A phenylalanine at the very end of the chain marks this site on bacterial steroid Delta-isomerase, where a methionine-rich helix lies beside several loops. The binder is a 72-residue minibinder. All structures and binding effects described here are predicted by computation, and none is measured in a laboratory.

Target sequence: MTDHLDHLAIKANIQSVTLASEGNKDAWLALYADDAILQDPVGKSPLEESGNGHAGKPAIEAFWDTVIGPSNIQIHVKKRIPSGDRHCAVLQTAINDMGNGKTTEVDMIATYEVDDNGLIKRMSAYWCFDDLMKQMF

Starting binder: MRRFTVLGVDSFEWDGRTFYAFLIRDEETGERTLLVAEELPGNRYRLRIYRNWRHVIRLFRRYLPNLARYVQ

The binder's strands gather around that phenylalanine, target F137, while its first helix lies across the neighboring surface. Residues belong to the binder unless assigned to the target. Each round modifies the reference, the best design so far.

## Round 1

Against the target, the H55E/R62P form is predicted to perform worse than the starting reference. In the first helix, E55 keeps histidine's packing on target P70 and S71 but loses target V67 and M98. P62 gives up a salt bridge to target E49, and proline may also distort the helix. Neither substitution is kept.

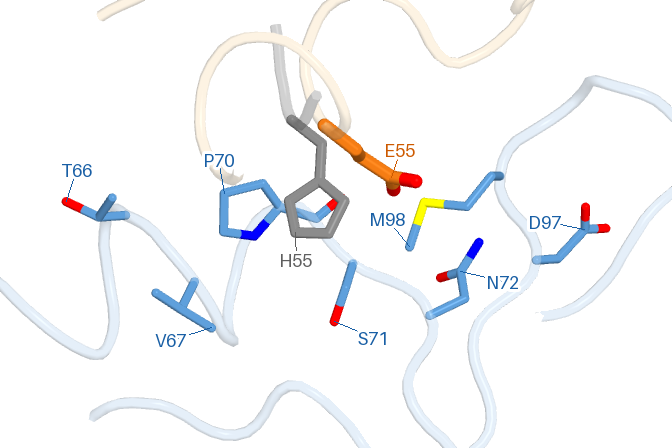
H55E near target V67, P70, S71 and M98, with the old side chain gray, the new one orange and target residues blue. Only one of the repeated predictions is pictured each time, with dashes for its possible hydrogen bonds; the text counts only contacts that most of the models share.

## Round 2

R17V/E38W/Y63Q is strongly unfavorable for predicted binding and is dropped. In the reference, strand residue R17 hydrogen-bonds to the backbone of target F137, E38 grazes that same residue, and helical Y63 rests on target M133. The variant cannot be placed reliably, so its contacts are unknown.

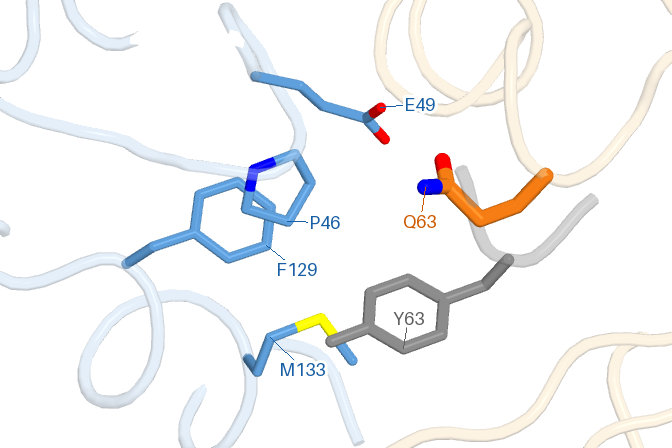
Y63Q with target P46, E49, F129 and M133.

## Round 3

Carrying H55A/L59I/R62K, the modelled complex appears more stable and becomes the reference. Along the first helix, A55 retains only target P70, I59 keeps target V67 while trading target L47 and L132 for F129, and K62 preserves the salt bridge. N52 gains a backbone hydrogen bond to target M98, which V56 now contacts too. The small alanine may let that target loop settle closer, although no substitution is tested alone.

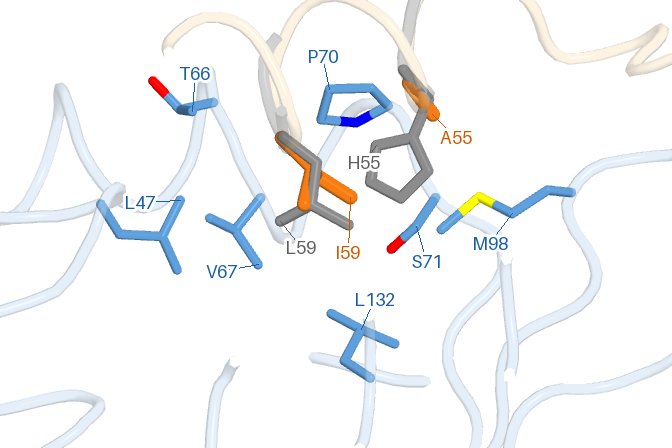
L59I and H55A with target L47, V67, P70, M98 and L132.

## Round 4

The computed effect of F19L/Y50G on binding is highly unfavorable, and the reference stands. Both original strand residues press on target F137, and Y50 also engages target N100 and M136. No dependable pose emerges, plausibly because removing both rings dismantles the pocket for the terminal phenylalanine.

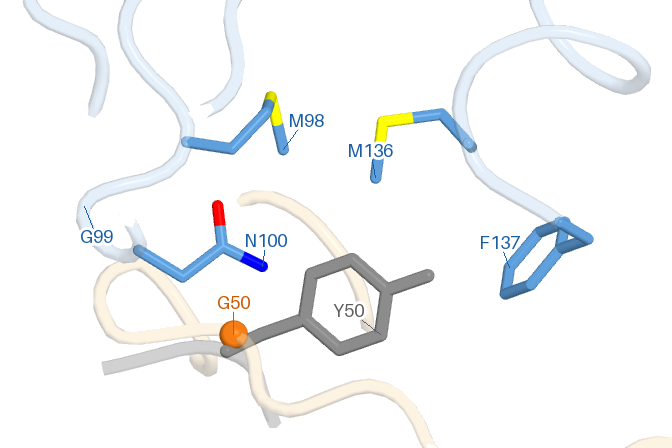
Y50G with target N100, M136 and F137.

## Round 5

In a word, the prediction for V9E/R54E is better, and both substitutions carry forward. Neither position, in the first strand and first helix respectively, contacts the target steadily before or after. Contacts do not explain the gain, though reducing the binder's positive charge might contribute.

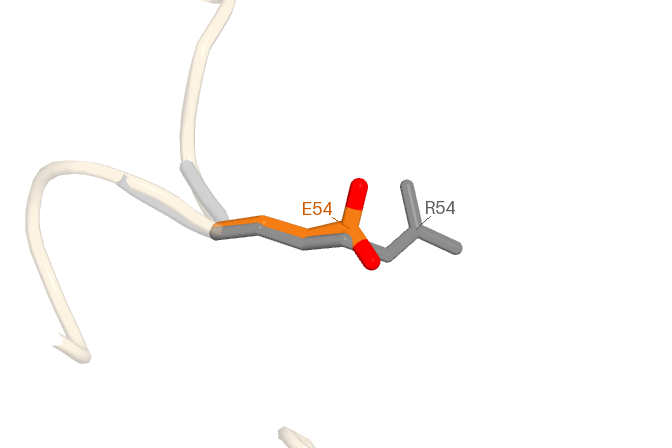
R54E, with no target residue close enough to draw.

## Round 6

The N43D/N66D form is expected to bind on a par with the reference and is not adopted. These loop and second-helix positions make no lasting target contact as either amides or acids. Added negative charge therefore does not always help.

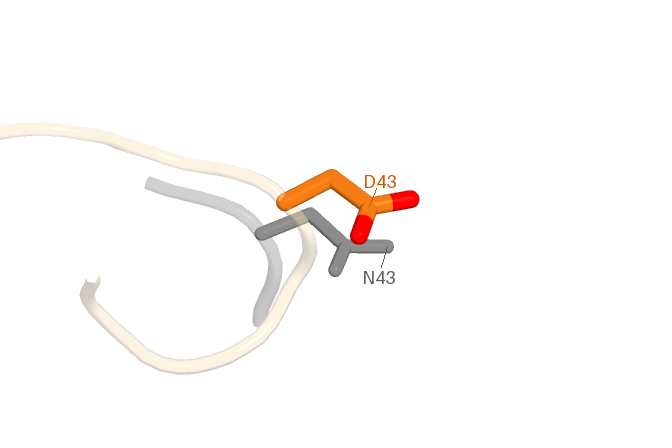
N43D, with no target residue within drawing range.

## Round 7

W14F/A55F is predicted to be unfavorable for binding and is set aside. In the first strand, F14 still lies against target D130, M133 and K134 but lacks the indole NH that can bond to the aspartate. F55 reaches more of the target, including V67, yet N52 loses its hydrogen bonds to target P70 and M98. Bulk at position 55 may hold the binder's loop away.

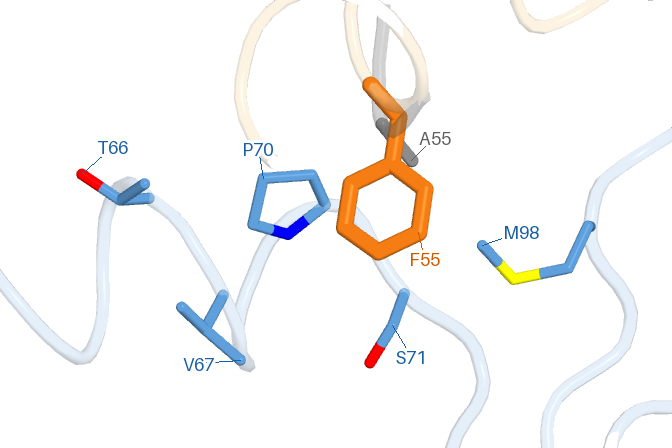
A55F with target V67, P70, S71 and M98.

## Round 8

With E38I/I59M, the modelled complex appears far less stable than the reference, which is retained. Position 38 remains marginal to target F137, while M59 turns light contacts with target L47, V67 and L132 into firmer packing. However, F12 and R17 lose their hold on target F137, and R51 its packing on target G99, suggesting that local gains come at the expense of overall fit.

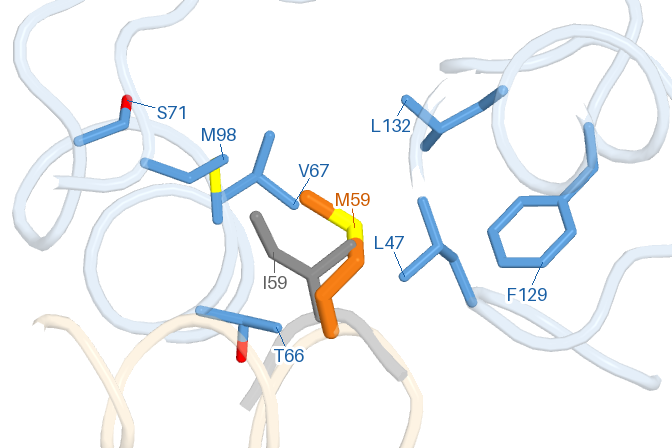
I59M with target L47, V67, F129 and L132.

## Round 9

The predicted effect of D10S/I49L/R61S on binding is favorable, making this the new reference. Strand position 10 still has no steady partner, strand position 49 still skims target G99 and N100, and helical S61 sheds arginine's faint contacts with target P46, L47 and T66. These peripheral changes leave the gain unexplained.

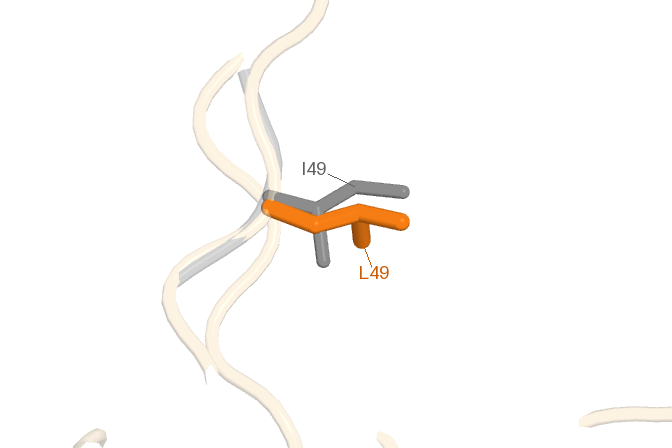
I49L, with no target residue near enough to show.

## Round 10

In short, R51F/F60W is predicted to be much worse, and it is discarded. Loop residue F51 keeps the backbone hydrogen bond to target G99 but loses the one to target M98, and N52's bonds to target P70 and M98 also disappear. Helical W60 covers the same hydrophobic patch as phenylalanine, target F129, L132, M133, M136 and F137. Either new ring could be displacing the loop.

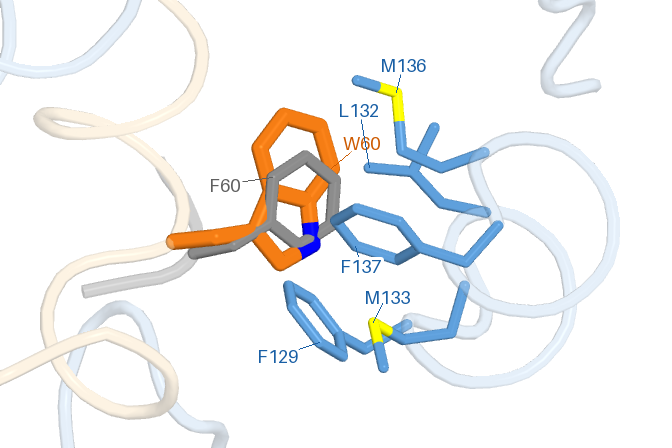
F60W with target F129, L132, M133, M136 and F137.

## Round 11

Against the target, the L49H/Y50Q form is computed to perform far worse than the reference and is not kept. H49 stays peripheral. Q50 loses tyrosine's packing on target N100, M136 and F137 and its hydrogen bond to the target M136 backbone. A flexible amide seems a poor replacement for the broad phenol ring.

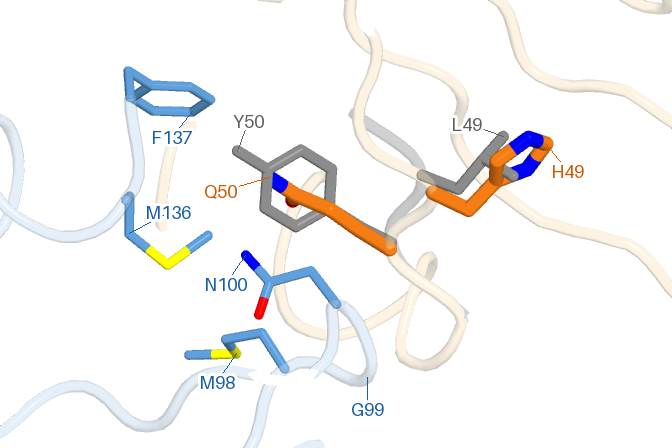
Y50Q and L49H with target G99, N100, M136 and F137.

## Round 12

F12D/R51Y is very unfavorable for modelled binding, so the reference holds. In the first strand, D12 abandons the packing on target F137, and R48 loses its bond to that residue's backbone. Y51 still touches target G99 but lacks the backbone bonds to target M98 and G99. Both a less hydrophobic pocket and a loosened loop could contribute.

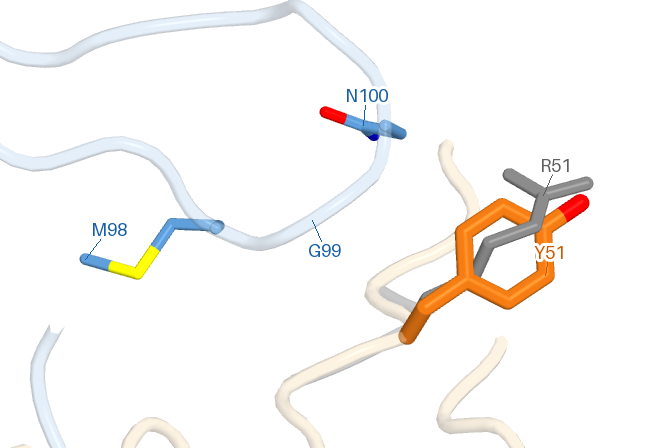
R51Y with target M98, G99 and N100.

## Round 13

Carrying R48K/F60W, the predicted complex appears much less stable, and the pair is rejected. Strand residue K48 keeps the bond to target F137 and avoids arginine's close approach to the like-charged target K102, while W60 retains its patch. Despite some new contacts elsewhere, Y50 parts from target N100 and R51 loosens from target M98 and G99. Tryptophan may be too large, as in round 10, but it is never tested alone.

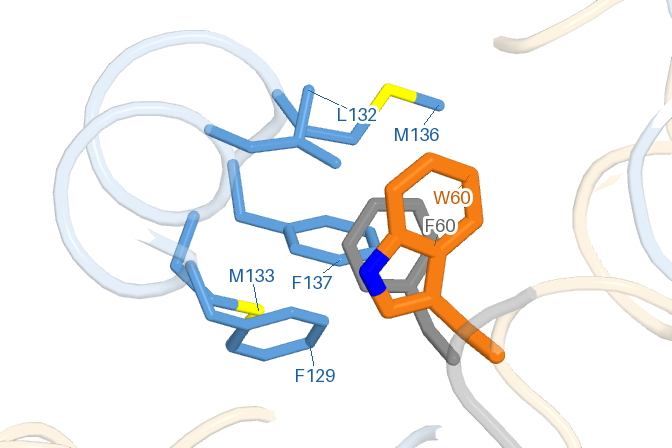
F60W beside target F129, L132, M133, M136 and F137.

## Round 14

The expected effect of W14V/R17W/N52T on binding is severely unfavorable, leaving the reference unchanged. The original residues hydrogen-bond to separate parts of the site: W14 to target D130, R17 to target F137, and N52 to target P70 and M98. Without a trustworthy pose for the variant, the loss cannot be apportioned.

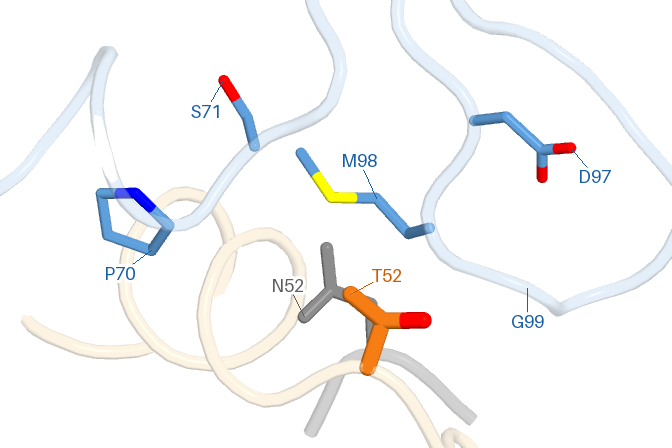
N52T laid onto the earlier design's pose, with target P70, S71, D97, M98 and G99.

## Round 15

Put simply, F12W/N52M/K62R is worse in prediction and does not carry forward. W12 still meets target F137, and R62 restores a salt bridge to target E49 that K62 no longer makes in the reference. M52 keeps the backbone bond to target M98, but its side chain cannot donate a hydrogen bond to target P70, a loss that may outweigh the bridge.

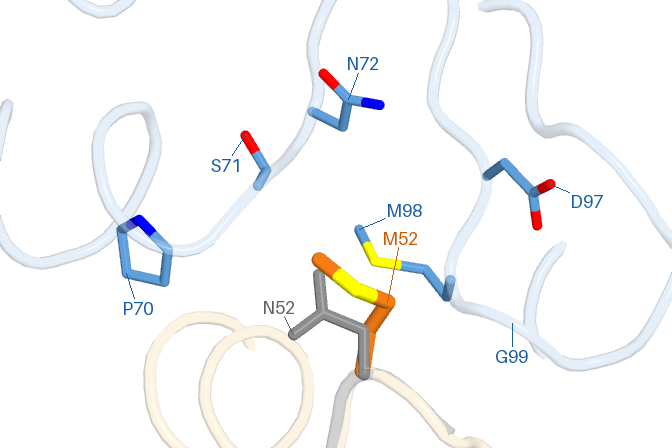
N52M with target P70, S71, D97 and M98.

## Round 16

The Y50V/R51H/N52M form is predicted to bind far worse than the reference and is dropped. V50 reaches only target M136, H51 loses the backbone bonds to target M98 and G99, and M52 again lacks the bond to target P70. A new bond from R48 to the target M136 backbone apparently cannot compensate.

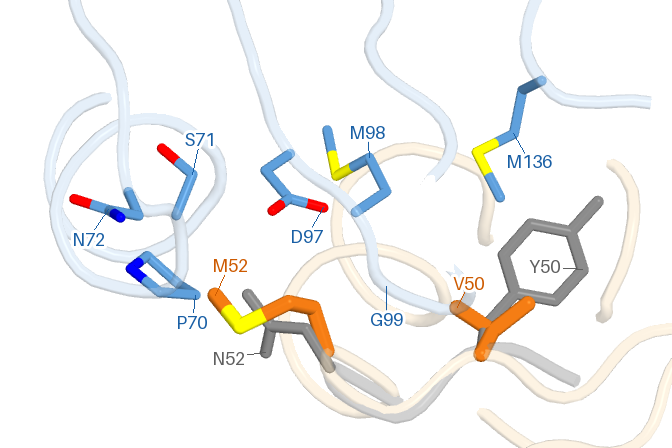
N52M and Y50V with target P70, S71, M98, G99 and M136.

## Final design

The best design comes from round 9 and carries V9E/D10S/I49L/R54E/H55A/L59I/R61S/R62K. It is predicted to bind far better than the starting binder, and its interface is modelled with confidence.

Final binder: MRRFTVLGESSFEWDGRTFYAFLIRDEETGERTLLVAEELPGNRYRLRLYRNWEAVIRIFSKYLPNLARYVQ

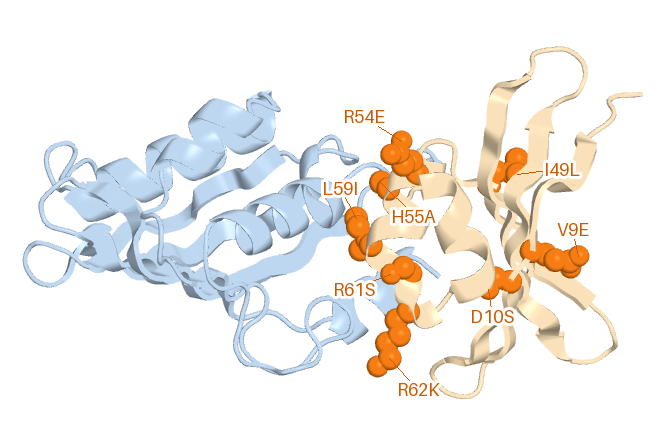
The whole final complex, with the target pale blue, the binder pale orange and side chains that differ from the start as orange spheres.

## What the target favors

The predictions favor a hydrophobic pocket for target F137, built from F12, F19, V36, Y50 and F60, with R17 and R48 bonding to its backbone. Nearby, W14 supplies both packing and a hydrogen bond to target D130. They also favor backbone pairing of R51 and N52 with target M98 and G99, and an asparagine at 52 to bond with target P70. Along the helix, the preferred combination is a small A55 with aliphatic V56 and I59.

Because substitutions come in groups, lessons about single positions remain inferences. The predictions disfavor designs that remove the rings at 12, 19 or 50, replace W14 or N52, put a ring at 51, or introduce F55, M59, W60 or P62. Extra packing along the helix does not appear to pay when it costs contacts with the target's terminal phenylalanine or its M98–G99 loop.